# Mutations in an antibody Fv modelled against a uracil-DNA glycosylase

The target is a bacterial G/U mismatch-specific uracil-DNA glycosylase, a repair enzyme that removes uracil mispaired with guanine.

Target sequence: MVPDIIAPGLDVLFVGYNPGVASDSQSHHFAGPGNLFWALLVDSQFTPYRLRPENDRDLLLFRLGITNIVDRMTPSSTDLSLQEMSQGAQGLAEKIRQFQPKIVCFLGKDIFRAFMGYKRSMPVSWGYVMADNRDGPGFFVAPNPSRRSTIPYGLRLYYFRSLANIVRYGVHPHIMP

Starting Fv: VH: QVQLQESGPGLVKPSETLSLTCTVSGFISSYSPFHWVRQAPGKGLEWLGVINYKGSTPYNTPFTSRLTISVDTSKNQFSLKLSSVTAADTAVYYCARSNKGYFAHWGQGTLVTVSS VL: EIVLTQSPDFQSVTPKEKVTITCRASQSVLFRLHWYQQKPDQSPKLLIKHATTLESGIPSRFSGSGSGTDFTLTINSLEAEDAATYYCQQGFGDIDTFGQGTKLEIK

Predicted starting complex, target first:
């Protein structure tokens, strides 16, 4: 069981699929060997130094949080059933309503589809999602930081940097260098 | 807020192609899903398919060979084409926008009659 | 494909009575079951989303219950304006489906 890192006033709530074996055994997020999350945070300048999994709760100092759409441990996100993802989407919506993060960052396209109730075949692109509701959080879809993903590190970093810039400067593209 | 308006010919001959357009006004995101739903006279609602500005998704199984749903992002329009129509395709055709799997926004519907 | 079966197909009802309409899914749709009202020559109107959540602007006499495969729409004190056809719809599967409809008439 990995506790959520969540509080009111977050700039970004990151949403992963599920805890892996290492993360669950250590009770810390993204603790699997070769997981890129912590490197992506420092390389995108979300954090001023590289955090380690045992310091994951320090994210709150930077107004960043972490949850998963499914709370139970699995060795791979491919083990998640459609029913689990759909049930997790309901719970995630309740957390978002309660804690009111400014931006929710889904670390995978299928997490975003499940949360939005989209069909599994619906095309989704990485990046910022224009909100349908002005009063809700902004949404962002970023590559999964897992080593099991084949997406090149540079592309993952591009989207993490894009998100960091939105947090600092807002969504307007003409503000971004 | 979001408004939907169906348009197109009300009469189509058998074996021809039914062609409809849904014009969307108001604010929409590129991921907003827009659906086509039809209702034959005196019958229930039948879902046809869904699309967003990023591309099309599956059609309802009976229509996979005859149905094309497309988008024109410059005009905020979604189109439906149903080929080889018969009298069984006579219906009121609705476009609708979904949110988390439910349809809060519907067009007024347009009746298409397939008659020789 | 997920088949939704409504009951009854038709009901003649007296104003002020409590009315219940059921919807049974051929497989679980969790809470992703929605209810619509349709009056003659009108578009469907959303009443209940996600099994139990009342849509904004809908009178509180409407309520929904259930999860998984068995769902109920309730009208606690029927008004004359509630004469309409009611549909359930699921958005859980890759293909959306509707129930066959339940027509309510006023006696």
């Amino acid at each position: 069981m990995v506790p959520d890192i969540i509080a009111p006033g977050l700039d970004v709530l990151f949403v992963g699929y599920n805890p892996g074996v290492a993360s669950d055994s250590q009770s810390h997020h993204f603790a699997g060997p070769g997981n890129l999350f912590w490197a992506l945070l420092v390389d995108s300048q979300f954090t001023p130094y590289r955090l380690r999994p045992e310091n994951d709760r320090d994210l709150l100092l930077f107004r960043l949080g972490i949850t998963n759409i499914v709370d139970r441990m699995t060795p791979s996100s491919t083990d998640l059933s459609l029913q689990e993802m759909s049930q997790g989407a309901q719970g995630l919506a309740e957390k978002i309503r309660q804690f009111q993060p400014k931006i929710v960052c889904f670390l995978g396209k299928d997490i975003f589809r499940a949360f939005m109730g989209y069909k599994r075949s619906m095309p989704v692109s990485w990046g910022y999602v224009m909100a349908d509701n002005r009063d809700g959080p902004g949404f962002f879809v970023a590559p999964n930081p897992s080593r099991r993903s084949t997406i090149p590190y540079g592309l993952r970093l591009y989207y993490f940097r894009s998100l960091a810039n939105i947090v600092r400067y807002g969504v307007h593209p003409h503000i971004m260098p | 807020q979001v408004q939907l308006q169906e348009s197109g010919p009300g009469l189509v001959k058998p074996s021809e192609t039914l062609s409809l357009t849904c014009t969307v006004s108001g604010f929409i995101s590129s991921y907003s899903p827009f659906h086509w739903v039809r209702q034959a006279p005196g019958k229930g609602l039948e879902w046809l398919g869904v699309i967003n500005y990023k591309g099309s998704t599956p059609y309802n199984t009976p229509f996979t060979s005859r149905l094309t749903i497309s988008v024109d992002t410059s005009k905020n329009q979604f189109s439906l084409k149903l080929s080889s129509v018969t009298a069984a395709d006579t219906a009121v055709y609705y476009c609708a926008r979904s949110n988390k799997g439910y349809f809060a926004h519907w067009g007024q519907g347009t009746l298409v009659t397939v008659s020789s | 494909e997920i088949v939704l079966t409504q009951s009854p197909d038709f009901q003649s009802v007296t104003p002020k009575e409590k009315v219940t309409i059921t919807c049974r899914a051929s497989q679980s749709v969790l809470f992703r079951l929605h209810w619509y009202q349709q009056k003659p020559d009108q578009s469907p109107k959303l009443l209940i989303k996600h099994a139990t959540t009342l849509e904004s602007g809908i009178p509180s006499r409407f309520s929904g219950s259930g999860s998984g495969t068995d769902f109920t729409l309730t009208i606690n004190s029927l008004e004359a304006e509630d004469a309409a056809t009611y549909y359930c719809q699921q958005g859980f599967g890759d293909i959306d489906t509707f129930g066959q409809g339940t027509k309510l008439e006023i006696k």

The site comprises a helical face running from Leu82 to Gln90, the end of another helix around Met116, and the following stretch through Tyr118, Lys119, Met122 and Asp132. Numbering is sequential along each chain, and residues given without a heavy-chain or light-chain label belong to the target. All structures and changes in binding come from a computational model that assesses predicted interfaces; none is measured. Each mutant is made from, and compared with, the best design so far, called the template.

(1) Heavy-chain Ser56→Met lengthens a CDR-H2 residue that only grazes Pro123. The mutant scores below the template. It has no reliable pose, and so slight an original contact does not explain the loss.

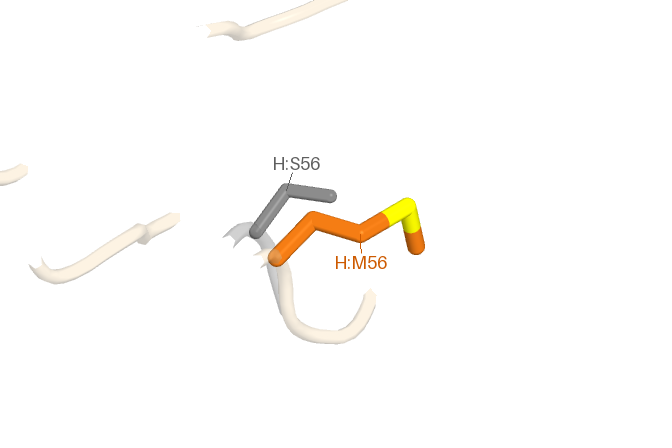
Heavy-chain Ser56→Met, with the old side chain gray and the new one orange; target residues, blue in close-ups, are too distant to appear here. The close-ups each come from a single predicted structure, whose polar contacts are dashed; only those that persist from model to model count as bonds in the text.

(2) Heavy-chain Phe27→Thr removes a CDR-H1 ring lying against Met130 and Asp132. Predicted affinity is about unchanged, and the template is kept. Threonine merely brushes Asp132, suggesting that the ring's packing contributes little in this setting.

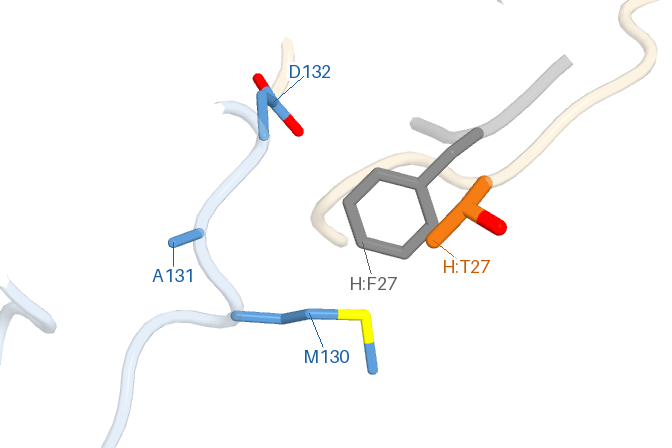
Heavy-chain Phe27→Thr with target Met130, Ala131 and Asp132.

(3) Heavy-chain Gly101→Pro alters a CDR-H3 residue in faint contact with Met116 and Gly117. The mutant comes out behind in the prediction and cannot be placed with confidence. Proline may forbid a backbone conformation that glycine allows.

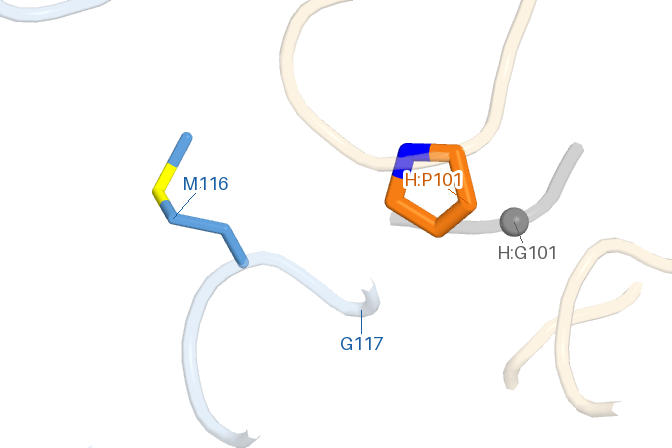
Heavy-chain Gly101→Pro with target Met116 and Gly117.

(4) Heavy-chain Lys54→Tyr/Thr57→Trp puts two aromatics into CDR-H2, where the lysine rests on Pro123 and the threonine skims Ser121, Met122 and Pro123. Predicted affinity decreases. No dependable pose emerges; crowding is plausible, but neither mutation can be blamed individually.

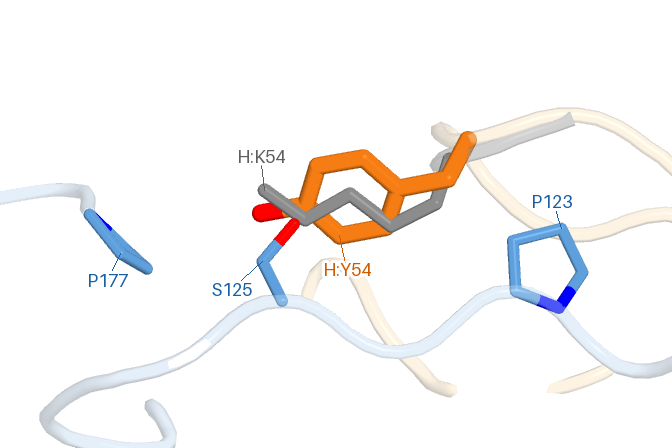
Heavy-chain Lys54→Tyr with target Pro123, Ser125 and Pro177.

(5) Heavy-chain Tyr31→Phe/Lys100→Asn changes CDR-H1 and CDR-H3. The tyrosine contacts Phe112, Tyr118, Val124 and Val129 and hydrogen-bonds to Tyr118 and the Ser125 backbone, while the lysine lies against Met116 and shares a backbone hydrogen bond with it. By the model, the mutant is less likely to bind. Its pose is uncertain, and losing either the hydroxyl or the long lysine chain could be responsible.

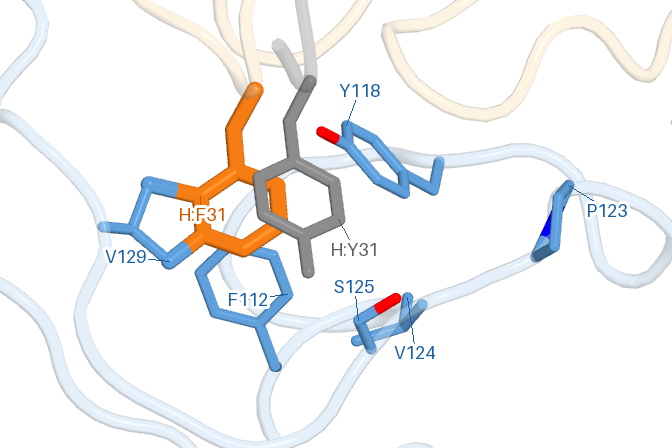
Heavy-chain Tyr31→Phe with target Phe112, Tyr118, Val124, Ser125 and Val129.

(6) Heavy-chain Lys100→Trp replaces only the lysine beside Met116. This mutant scores below the template and has no well-defined pose. A broad, rigid indole may fit poorly where a flexible chain lay.

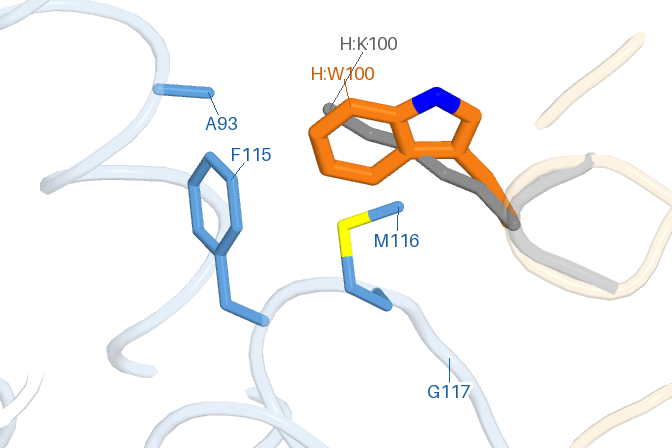
Heavy-chain Lys100→Trp with target Ala93, Phe115, Met116 and Gly117.

(7) Light-chain Asp94→Tyr replaces a CDR-L3 carboxylate that forms a salt bridge with Arg120. Predicted affinity falls. The complex is not confidently modelled, but loss of the charge pair is a possible cause.

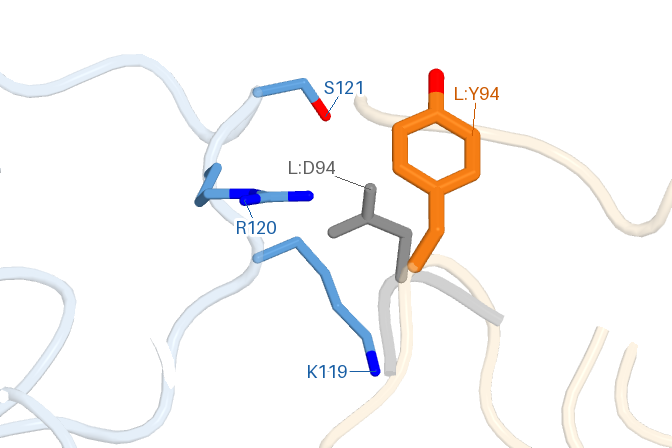
Light-chain Asp94→Tyr with target Lys119, Arg120 and Ser121.

(8) Heavy-chain Tyr31→Arg/Ser32→Tyr replaces the tyrosine lying against Phe112, Tyr118, Val124 and Val129, along with a serine hydrogen-bonded to Asp132. The mutant comes out ahead in the prediction and becomes the template. The arginine lies along Met116, Ala131 and Phe139, keeps the main-chain bond to Tyr118, and hydrogen-bonds to the backbones of Asp135 and Pro137. The new tyrosine meets Met116 and Asp135. CDR-H2 gains hydrogen bonds to Pro123 and Ser125, although heavy-chain Arg97 loses its salt bridge with Asp132. Arginine's nonpolar stem and hydrogen-donating tip plausibly suit a hydrophobic patch edged by carbonyls, but the two mutations' contributions cannot be separated.

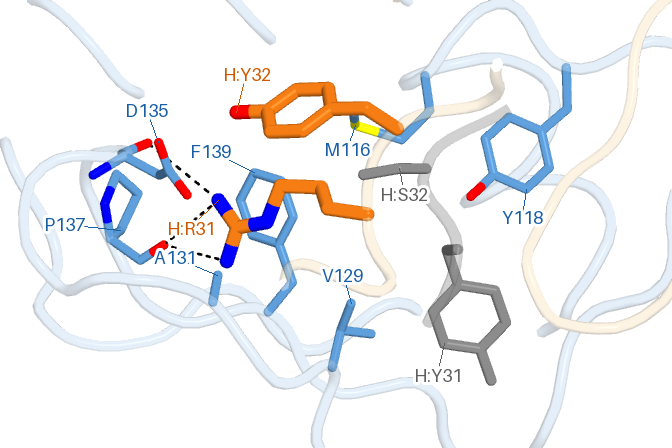
Heavy-chain Tyr31→Arg/Ser32→Tyr with target Met116, Tyr118, Ala131, Asp135, Pro137 and Phe139.

(9) Light-chain Arg32→Lys exchanges a CDR-L1 residue that now hydrogen-bonds to the Ser86 backbone. The mutant scores far below the template, with no reliable pose. Since charge is conserved, the reach or hydrogen-bonding geometry of the guanidinium group probably matters.

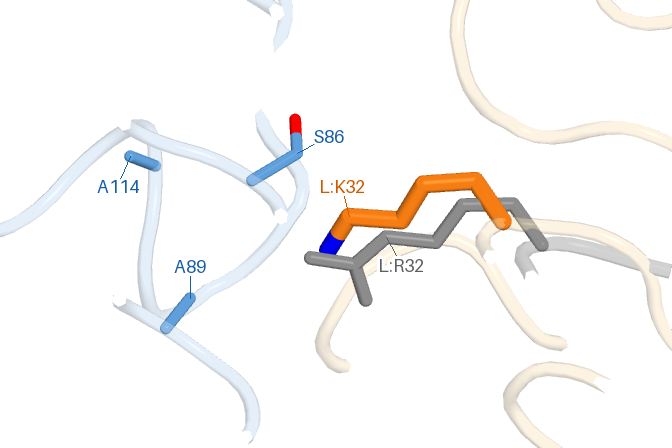
Light-chain Arg32→Lys with target Ser86, Ala89 and Ala114.

(10) Heavy-chain Lys100→Asn, now on its own, shortens a side chain resting on Phe115 and Met116. Predicted affinity probably decreases, and the template stands. Asparagine retains the backbone hydrogen bond with Met116 but loses the packing, which new contacts in CDR-H1 and CDR-H2 seem not to offset.

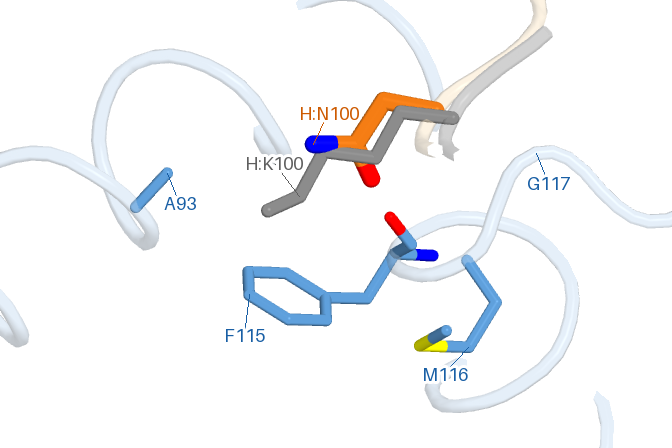
Heavy-chain Lys100→Asn with target Ala93, Phe115, Met116 and Gly117.

(11) Heavy-chain Lys100→Met substitutes the same residue against Phe115 and Met116. Predicted affinity increases, and the mutation is carried forward. Methionine preserves both the packing and the backbone bond, while heavy-chain Arg31 gains a backbone bond with Met130. Taken with tryptophan and asparagine, this suggests that the patch prefers a long, flexible chain, ideally uncharged.

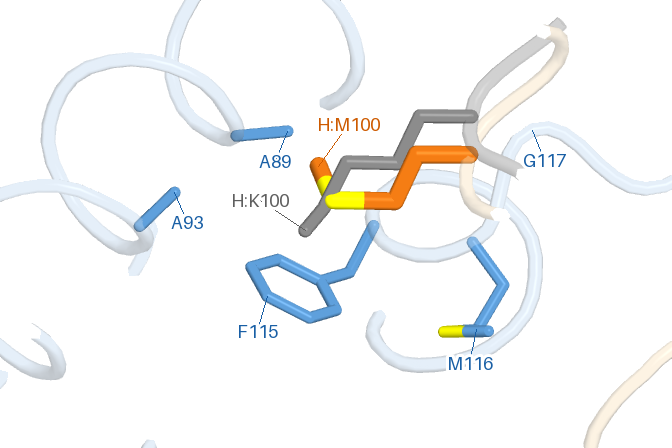
Heavy-chain Lys100→Met with target Ala89, Ala93, Phe115 and Met116.

(12) Heavy-chain Ser29→Gly removes a small CDR-H1 side chain touching Ala131. The mutant scores about level with the template, which is retained. Glycine makes no consistent contact, and gains elsewhere, including heavy-chain Tyr53 against Tyr118, may balance the contacts lost around CDR-H1.

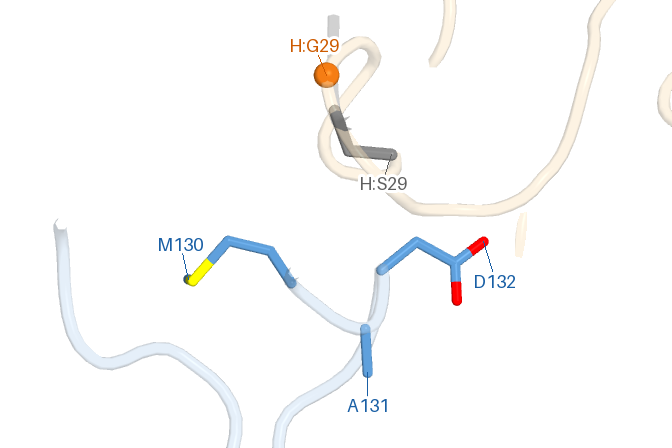
Heavy-chain Ser29→Gly with target Met130, Ala131 and Asp132.

(13) Light-chain Leu30→Thr changes a CDR-L1 residue lying across Gln83, Ser86 and Gln87. The model rates this mutant more likely to bind, and it becomes the template. Threonine still touches Gln83 and Ser86 and adds a hydrogen bond to Ser86, while light-chain Ser28 now bonds to Gln83. A small hydroxyl-bearing residue appears to match this polar helix face better than leucine.

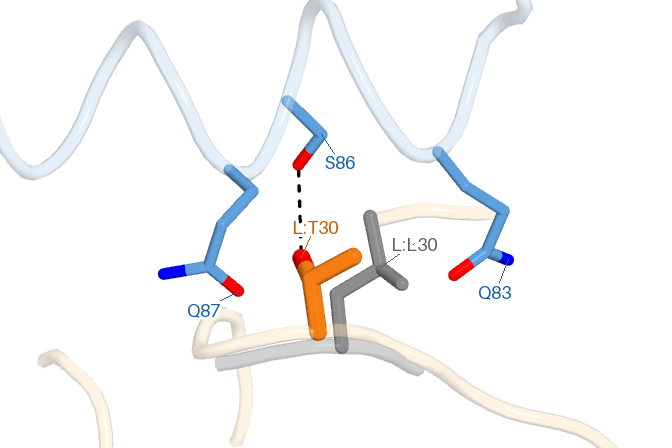
Light-chain Leu30→Thr with target Gln83, Ser86 and Gln87.

(14) Light-chain Asp94→Tyr/Asp96→Thr neutralizes two CDR-L3 aspartates, the first now scarcely reaching Lys119 and the second forming a salt bridge with it. Predicted affinity decreases sharply, and no trustworthy pose remains. Leaving Lys119 without a counter-charge is a likely factor, although the first mutation was also unfavorable alone in the starting design.

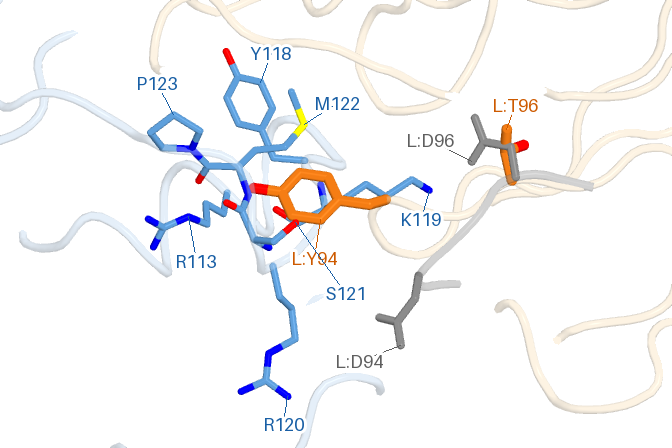
Light-chain Asp94→Tyr/Asp96→Thr laid onto the template's pose, with target residues including Lys119 and Arg120.

(15) Light-chain Thr30→Gln lengthens the residue that contacts Gln83 and hydrogen-bonds to Ser86. The mutant falls behind in the prediction. Glutamine bonds to Ser86 and the backbones of Gln83 and Gln87, but light-chain Ser28 loses its backbone bond to Gln83, and heavy-chain Asn52 parts from Pro123. The longer chain may shift the Fv, so small size seems to matter alongside polarity.

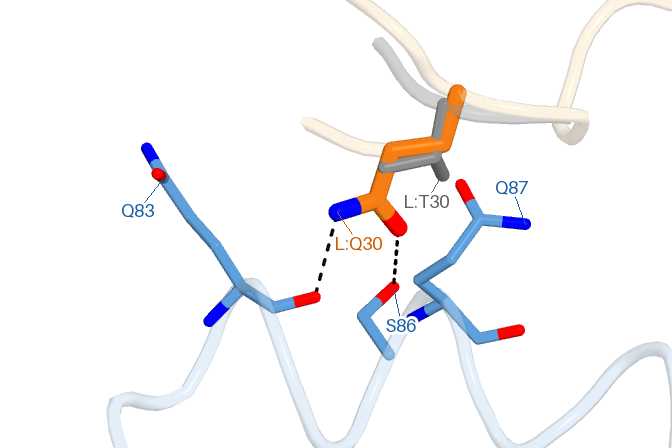
Light-chain Thr30→Gln with target Gln83, Ser86 and Gln87.

(16) Light-chain Gly93→Arg adds a side chain to a CDR-L3 residue whose backbone hydrogen-bonds to Lys119. By the model, binding is far less likely. That bond persists and light-chain Asp94 gains one to the Arg120 backbone, so the contacts do not explain the result. Backbone strain or repulsion from Lys119 is conceivable.

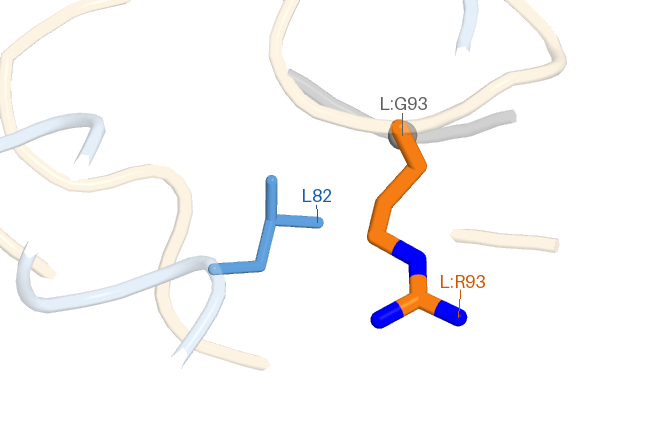
Light-chain Gly93→Arg with target Leu82.

(17) Heavy-chain Phe27→Leu/Asn52→Val replaces the ring on Met130, Ala131 and Asp132, and a CDR-H2 asparagine that touches Met122 and Pro123 and bonds to the latter's backbone. The mutant scores below the template. Leucine reaches only Met130, while valine contacts Tyr118, Met122 and Pro123 without the hydrogen bond. The ring was dispensable earlier, which hints at the lost bond as the cause, but neither mutation is tested alone.

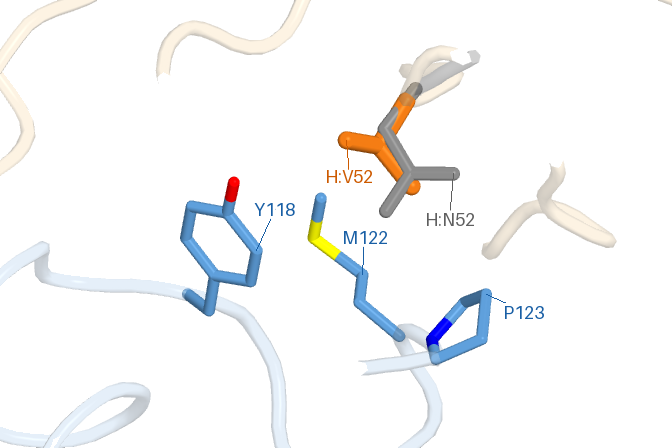
Heavy-chain Asn52→Val with target Tyr118, Met122 and Pro123.

The best design is mutant 13, which carries heavy-chain Tyr31→Arg/Ser32→Tyr/Lys100→Met and light-chain Leu30→Thr. It scores far above the starting Fv, and its interface is predicted with confidence.

Final Fv: VH: QVQLQESGPGLVKPSETLSLTCTVSGFISSRYPFHWVRQAPGKGLEWLGVINYKGSTPYNTPFTSRLTISVDTSKNQFSLKLSSVTAADTAVYYCARSNMGYFAHWGQGTLVTVSS VL: EIVLTQSPDFQSVTPKEKVTITCRASQSVTFRLHWYQQKPDQSPKLLIKHATTLESGIPSRFSGSGSGTDFTLTINSLEAEDAATYYCQQGFGDIDTFGQGTKLEIK

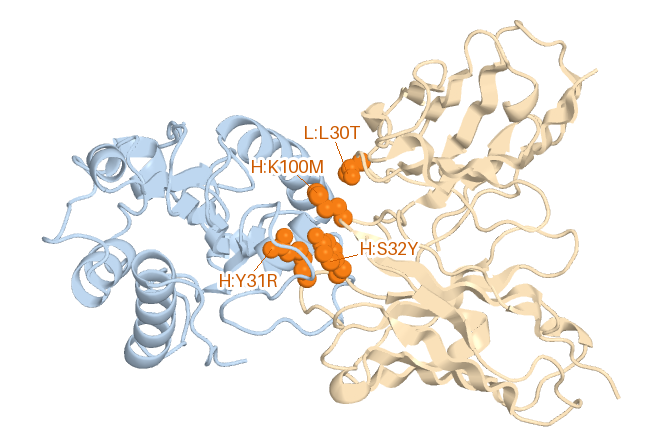
The final complex, with the target pale blue, the Fv pale orange and side chains that differ from the start as orange spheres.

The predictions favor a binder that covers the hydrophobic patch around Phe115, Met116 and Phe139, using heavy-chain Arg31 and Tyr32 together and a flexible nonpolar residue at heavy-chain position 100. On the polar helix around Gln83 and Ser86, they favor a small hydrogen-bonding residue at light-chain position 30 and arginine at light-chain position 32. Along the target's loop, they favor keeping light-chain Gly93 and the CDR-L3 aspartates near Lys119, and probably heavy-chain Asn52 against Pro123.

Heavy-chain positions 27 and 29 appear more tolerant. The model disfavors added bulk in CDR-H2, proline at heavy-chain position 101, tryptophan and probably asparagine at heavy-chain position 100, and the changes tried that make CDR-L3 less acidic. Neither a conserved charge nor an extra hydrogen bond is enough to ensure that predicted affinity holds.